Researcher: The target is a MerR-family transcriptional regulator from Deinococcus, possibly just one domain of it.

Target sequence: MQATAPHAPATLSIREAAETLGVTAHTLRYYERVGLLTGVPRDASTHRQYTPRELEMLRFLLRLRATGMPIRQMSTYVDLVRAGEHTLAERQALLAAHERAVVERIAQLQGDLQAVRQKLNVYATLAAPDLAAQKG

Starting nanobody: QVQLQESGGGLVQAGGSLRLSCAASGITLSRYIAAWYRQTPGKQRERIAIILRNGMTLYVDSVKGRFTISRDDAKNTMYLQMNSLIPEDTAVYYCNLDAGFFFENYDFWGRGTQVTVSS

Here is the predicted structure of the unmutated complex.
Amino acid sequence: MQATAPHAPATLSIREAAETLGVTAHTLRYYERVGLLTGVPRDASTHRQYTPRELEMLRFLLRLRATGMPIRQMSTYVDLVRAGEHTLAERQALLAAHERAVVERIAQLQGDLQAVRQKLNVYATLAAPDLAAQKG
Amino acid sequence: QVQLQESGGGLVQAGGSLRLSCAASGITLSRYIAAWYRQTPGKQRERIAIILRNGMTLYVDSVKGRFTISRDDAKNTMYLQMNSLIPEDTAVYYCNLDAGFFFENYDFWGRGTQVTVSS
Repeated sequence: MQATAPHAPATLSIREAAETLGVTAHTLRYYERVGLLTGVPRDASTHRQYTPRELEMLRFLLRLRATGMPIRQMSTYVDLVRAGEHTLAERQALLAAHERAVVERIAQLQGDLQAVRQKLNVYATLAAPDLAAQKG
Repeated sequence: QVQLQESGGGLVQAGGSLRLSCAASGITLSRYIAAWYRQTPGKQRERIAIILRNGMTLYVDSVKGRFTISRDDAKNTMYLQMNSLIPEDTAVYYCNLDAGFFFENYDFWGRGTQVTVSS
């Protein structure tokens, strides 16, 4: 694609897309295999090409995955997007439910972090020199 | 080769029911979003029912509660059960399969089947 005419939209190979998104090509092939990436290839020799718009969708899907969304829910989200503007409420509901789950997980992690910090304080106190024993 | 074939259309009195079928060959229906559209003369084709890959269904308001889209994966066939039909439902009905990647427009269409609802 780098040698194409200047009027064609830029597209990326799976390797270029993976590099841009900070993942491996294996990750993107996995998403194709599990049905997250929709579509029928138009011929057997065509490798999937990614436009900037598709990369931004993939970037969002990767964030949904990193925050714990199951692949099946991500696939539902993709289907709703493809179904058109009349599904905006369903998309909002799906993402709002996910938002609540992420907020709950953040609160749990913050509590766990406090327990770790408390343990670190104990060890910092035990390791500190006894400055109170020094005579002035 | 991908083919979609509708059947089950015909003439029915208002208040009656019909079931449309769409048999697919050369493609597995359940791997793609499928839909029913209808068209009256002089108007644009309207998507009235859609079934997502996970089985979730969505309808336009004019048919909600009266029409039911479903899919039989073993027969590779989708259906439209049409109840409480009214004359305004008279149209050519088309089955559709969305095979596009993300934002690509790449659809398969059946040839259509006529439904006529008399008063």

Counting residues sequentially along each chain, how does the nanobody sit?

Modeller: Every structure and binding effect here is computed, with no measurement behind it. The binder's CDR3 lays Phe101, Phe102 and Phe103 against a largely hydrophobic patch around target Leu37, Glu54 and Met57, while its Asp98 pairs with target Arg82. In CDR2, binder Arg53 forms a salt bridge with target Asp79. CDR1 and framework Arg47 also touch the target.

Researcher: The first variant is I33R+F103L. Binder Ile33 rests on target Asp79, and Phe103 on target Arg53, Glu54 and Met57. What happens?

Modeller: Predicted binding is greatly reduced, and no reliable pose emerges. Arginine may crowd the site, or leucine may cover less than the ring.

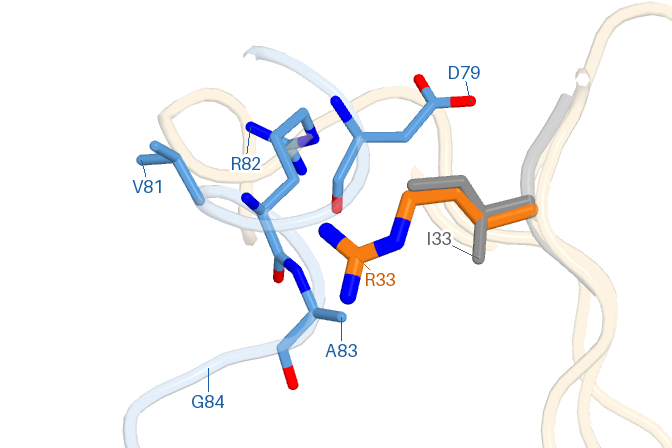
I33R near target Asp79 and Arg82, overlaid on the earlier pose, with the old side chain gray, the new orange and target residues blue. In every panel, a dashed line is a polar contact in that particular model; only those that persist from model to model count as bonds in the text.

Researcher: And R53H+D98Q? These binder residues make the salt bridges to target Asp79 and Arg82.

Modeller: A large predicted loss, with placement uncertain. Removing both charge pairs is the likely cause.

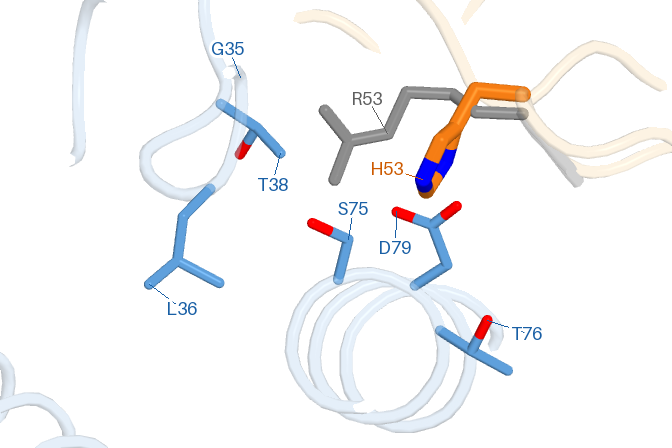
R53H near target Gly35 and Asp79, overlaid on the earlier pose.

Researcher: What about I33P+F101Y? Ile33 touches target Asp79; Phe101 touches target Leu37, Arg48, Tyr50 and Glu54.

Modeller: Predicted binding is essentially unchanged, so the starting design stays. Proline still meets Asp79, and tyrosine keeps Leu37 and Arg48 while hydrogen-bonding to target Glu32. Contacts lost elsewhere may offset that bond.

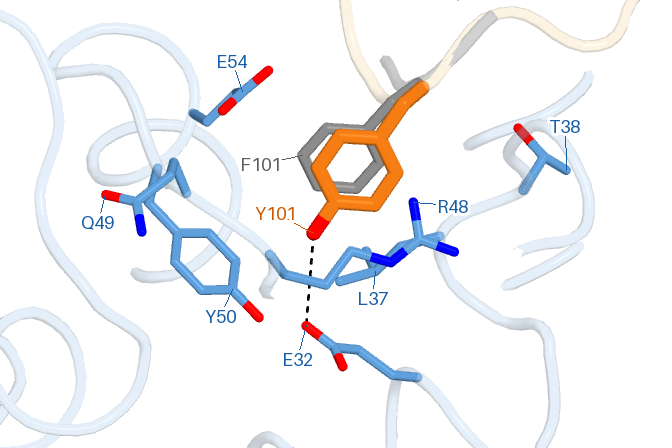
F101Y with target Glu32, Leu37 and Arg48.

Researcher: In Y32N+N105K, binder Tyr32 lies against target Gly39 and Val40, while Asn105 has no lasting contact.

Modeller: This comes out ahead in the prediction and becomes the best design so far. Neither new residue holds the target steadily. Binder Asp98 gains a backbone hydrogen bond to target Arg82, but other bonds disappear, so the contacts don't explain the gain.

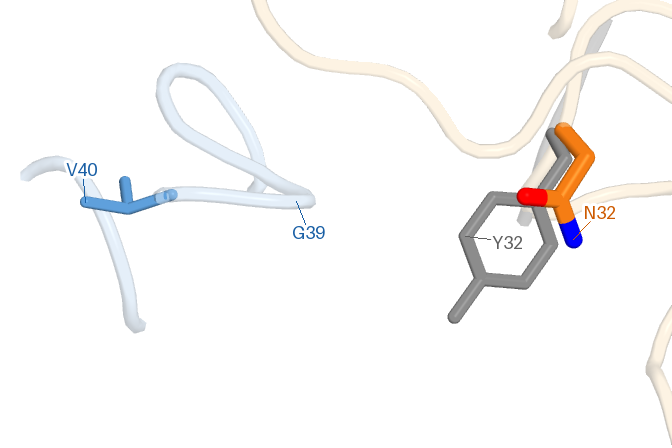
Y32N beside target Gly39 and Val40.

Researcher: How does A99I+G100S fare? Binder Ala99 now only grazes target Gly39 and Arg82, and Gly100's backbone bonds to Arg82.

Modeller: Predicted affinity is much lower, with no dependable pose. This stretch of CDR3 may lack room for larger side chains, or need glycine's flexibility.

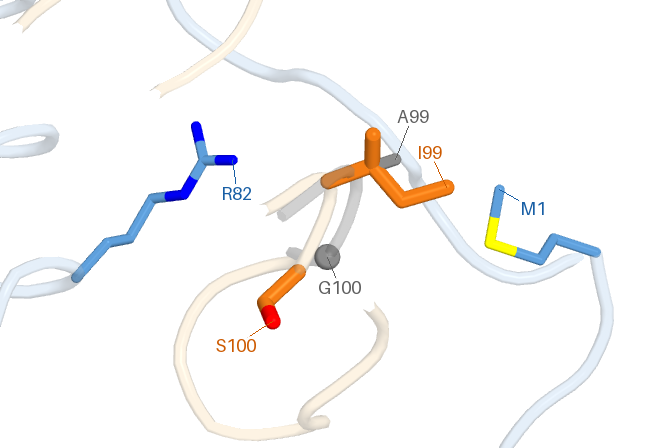
A99I+G100S with target Met1 and Arg82.

Researcher: Take N54A+Y106D. Binder Asn54 hydrogen-bonds to target Thr76; Tyr106 no longer has a stable contact.

Modeller: Predicted binding is improved, and both mutations are carried forward. Ala54 touches target Arg72 and bonds to it through its backbone, while Asp106 stays free. Binder Met56 gains target Leu80, and Phe102 regains a backbone bond to Arg82. The loops may seat better, though neither mutation can be credited alone.

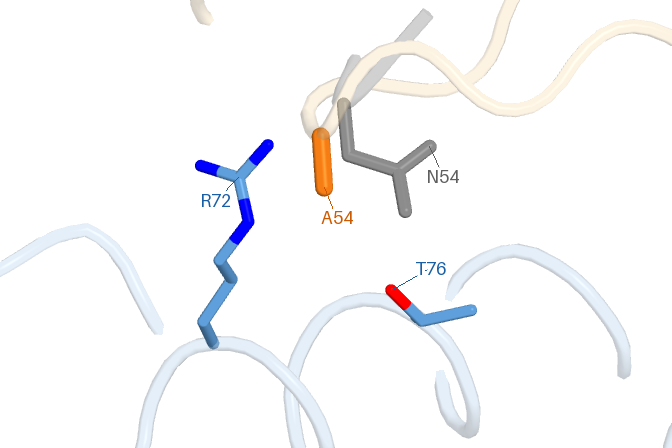
N54A with target Arg72 and Thr76.

Researcher: What of L58I+F103Q? Binder Leu58 touches target Glu90, and Phe103 covers target Arg53, Glu54, Met57 and Val81.

Modeller: It falls far behind in the prediction. Ile58 meets target Thr87, Gln103 keeps only Glu54, and binder Phe102 loses target Leu58 and Leu61. Losing the ring probably loosens the hydrophobic cluster.

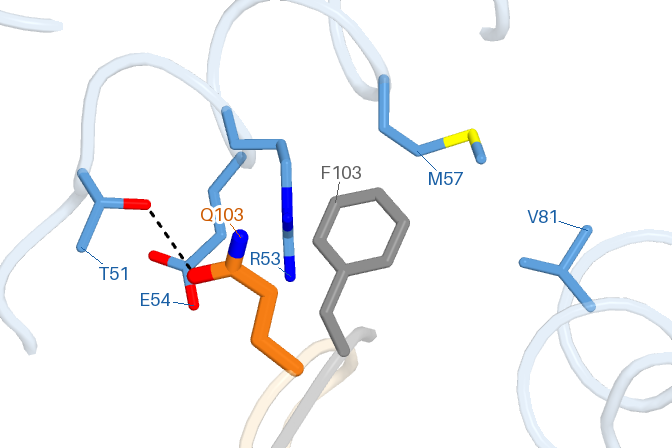
F103Q with target Arg53, Glu54, Met57 and Val81.

Researcher: Then I33N+F101M. Ile33 now touches target Asp79 and Arg82; Phe101 spans target Leu37, Gly39, Val40, Pro41, Tyr50 and Glu54.

Modeller: The predicted loss is large, and the pose is unresolved. Flexible methionine may replace a flat ring poorly, and asparagine gives up nonpolar surface.

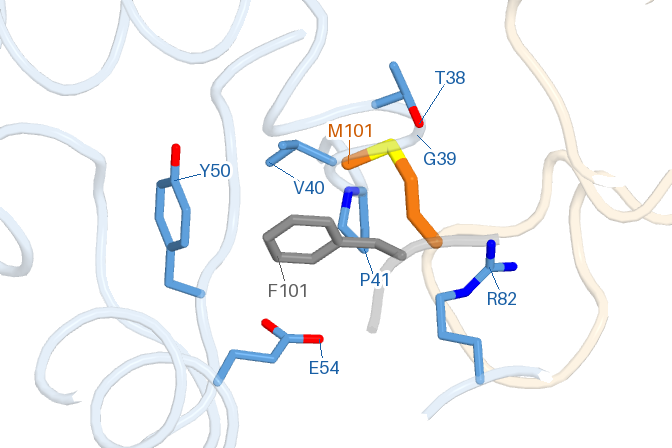
F101M near target Val40, Pro41 and Tyr50, overlaid on the earlier pose.

Researcher: And I33L+F102G? Besides Ile33's two contacts, this involves Phe102, nestled among target Leu37, Glu54, Met57, Leu58, Leu61 and Val78.

Modeller: Predicted affinity is lower. Leu33 keeps both contacts, whereas Gly102 makes only backbone bonds, to target Leu37 and Arg82. The emptied hydrophobic pocket is the likelier cost.

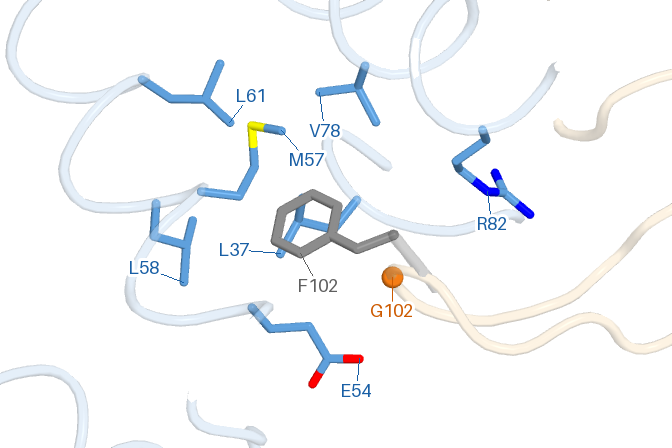
F102G with target Leu37, Met57, Leu58, Leu61 and Val78.

Researcher: What does R53Q+F103H do? Binder Arg53 pairs with target Asp79 and bonds to Thr38 and the Gly35 and Leu36 backbones. Phe103 still covers the patch around target Met57.

Modeller: Predicted binding drops sharply, leaving no trustworthy pose. Glutamine lacks arginine's charge and reach, and histidine is more polar than phenylalanine; either could matter.

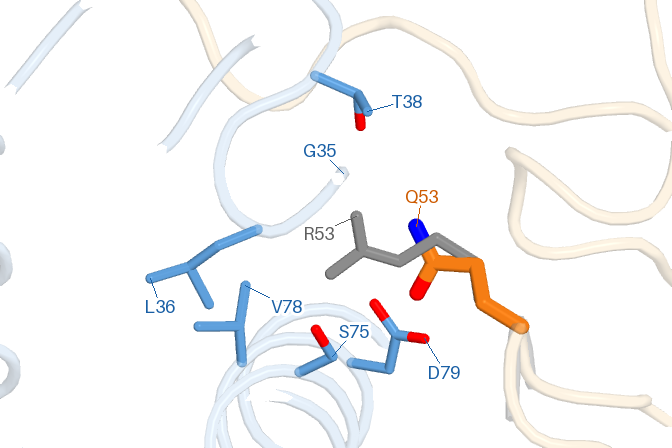
R53Q near target Gly35, Thr38 and Asp79, overlaid on the earlier pose.

Researcher: Consider I33V+F101K, with Ile33 on target Asp79 and Arg82, and Phe101 along the target's Leu37 loop and Tyr50.

Modeller: This lands far behind in the prediction. Val33 retains only Asp79, and Lys101 touches just target Thr38. A charged chain seems a poor substitute for the ring's broad contact.

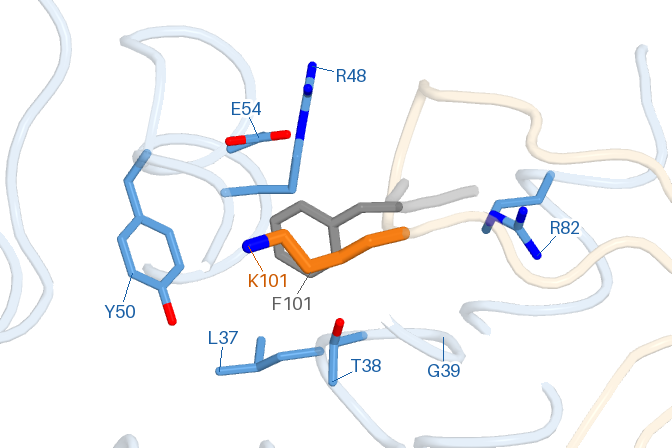
F101K with target Leu37, Thr38 and Tyr50.

Researcher: How about R31H+R53N? Binder Arg31 brushes target Glu32, Arg33, Gly35 and Thr38; binder Arg53 holds its network around target Asp79.

Modeller: Predicted affinity is far lower, and the placement is unreliable. Asparagine is short and neutral, so losing that network probably matters more than losing Arg31's faint contacts.

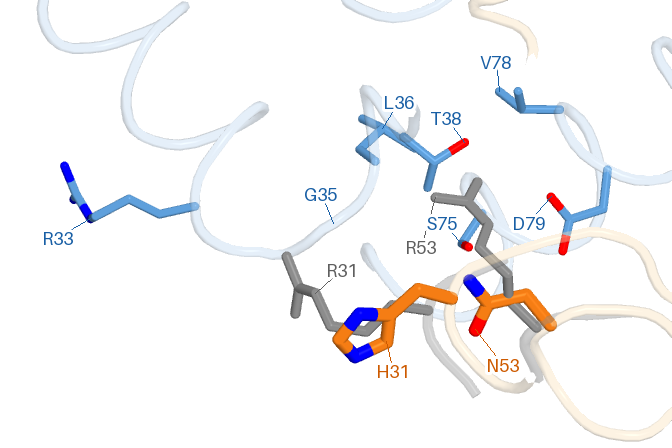
R31H+R53N near target Arg33, Gly35 and Asp79, overlaid on the earlier pose.

Researcher: In A54S+F101R, Ala54 starts against target Arg72, and Phe101 against the Leu37 loop, Tyr50 and Glu54.

Modeller: Predicted binding is reduced. Ser54 loses Arg72 and only skims target Thr76 and Asp79. Arg101 forms a salt bridge with target Glu54 and bonds to the Gln49 backbone, which apparently cannot repay the lost packing.

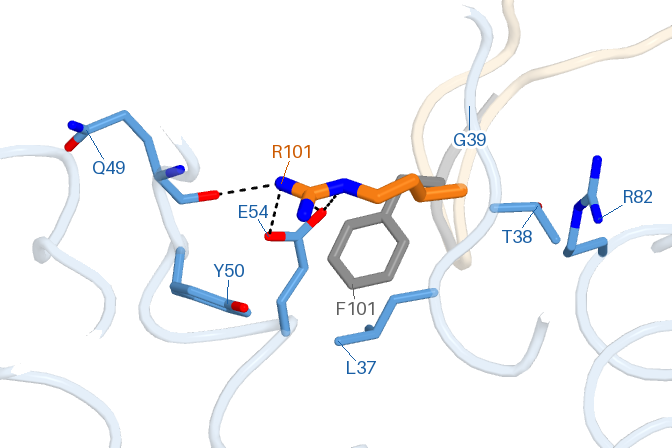
F101R with target Thr38, Gln49 and Glu54.

Researcher: And A54Q+E104S? Ala54 touches and bonds to target Arg72, while binder Glu104 makes only faint contact with target Arg82.

Modeller: A predicted gain, making this the best design so far. Gln54 lies against target Arg72 and Ser75, and Ser104's backbone bonds to Arg82. Glutamine's reach may help, or the smaller serine may let the backbone approach.

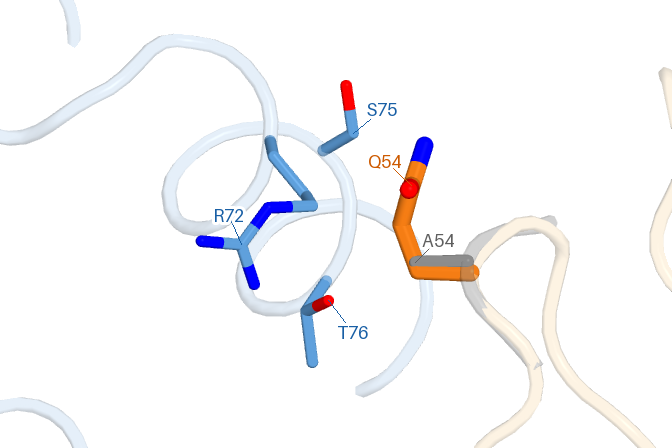
A54Q with target Arg72, Ser75 and Thr76.

Researcher: What about D98S+G100R? Both binder residues engage target Arg82, Asp98 by salt bridge and Gly100 by its backbone.

Modeller: Predicted binding is much reduced. Ser98 hardly reaches Arg82, though Arg100 keeps the backbone bond. Removing a negative charge and adding a positive one beside Arg82 is probably unfavorable.

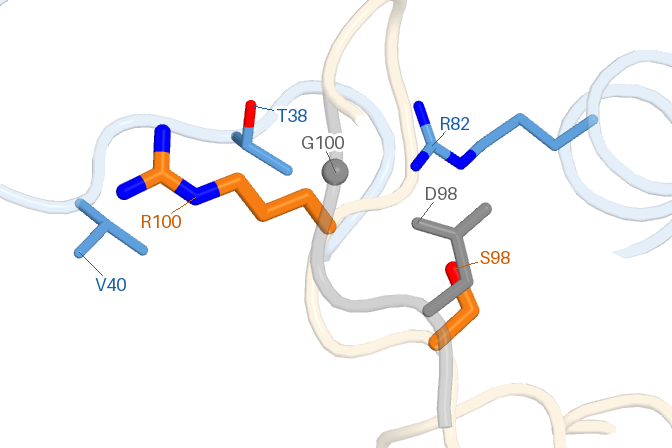
D98S+G100R with target Thr38, Val40 and Arg82.

Researcher: And G100R+F103Y? Gly100 bonds to target Arg82, and Phe103 sits on target Arg53, Glu54 and Met57.

Modeller: It comes out behind in the prediction, and the pose moves. Arg100 presses against the like-charged Arg82, and Tyr103 has no persistent contact. Repulsion or a poorly accommodated hydroxyl could be responsible.

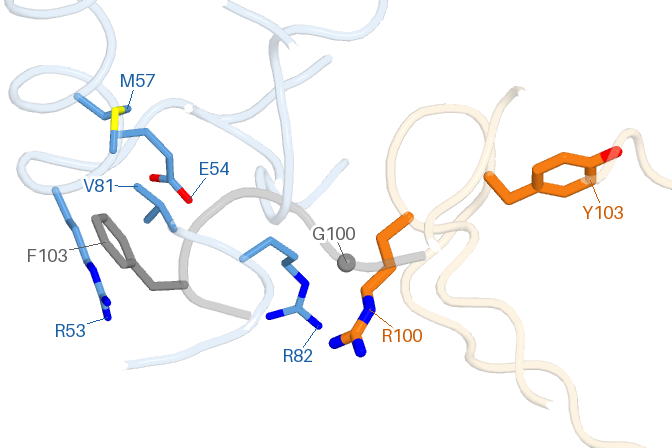
G100R+F103Y with target Glu54, Met57 and Arg82.

Researcher: Which design is best overall?

Modeller: The one carrying Y32N+N54Q+E104S+N105K+Y106D. Its predicted affinity is far higher than the starting design's, and its interface is confidently modelled.

Final sequence: QVQLQESGGGLVQAGGSLRLSCAASGITLSRNIAAWYRQTPGKQRERIAIILRQGMTLYVDSVKGRFTISRDDAKNTMYLQMNSLIPEDTAVYYCNLDAGFFFSKDDFWGRGTQVTVSS

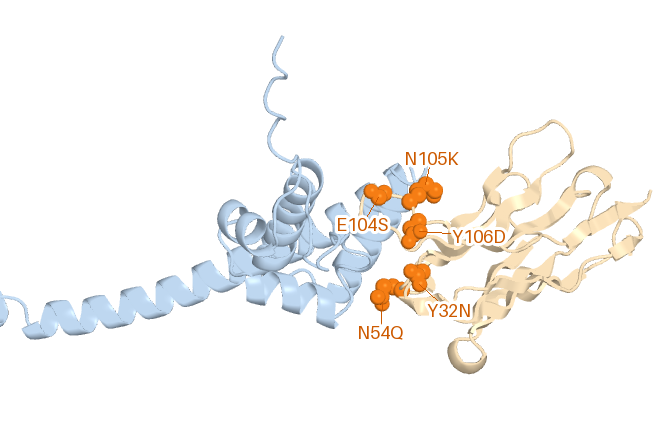
The final complex, with the target pale blue, the binder pale orange and mutated side chains as orange spheres.

Researcher: So what does this target want from a binder?

Modeller: The predictions favor an aromatic CDR3 core: binder Phe102 in the pocket lined by target Leu37, Met57, Leu58, Leu61 and Val78, Phe103 beside Met57, and phenylalanine or perhaps tyrosine at 101. They also favor complementary charges, with binder Arg53 on target Asp79 and binder Asp98 on target Arg82, which also bonds to the backbone of binder Gly100, Phe102 and Ser104.

The predicted gains come around that core, at binder positions 32, 54 and 104 to 106, with glutamine at 54 and serine at 104 in the best design. The predictions argue against removing the rings or either salt bridge, enlarging Ala99 and Gly100, or placing positive charge at 100 or 101. Because every variant pairs two mutations, each single-position preference remains an inference.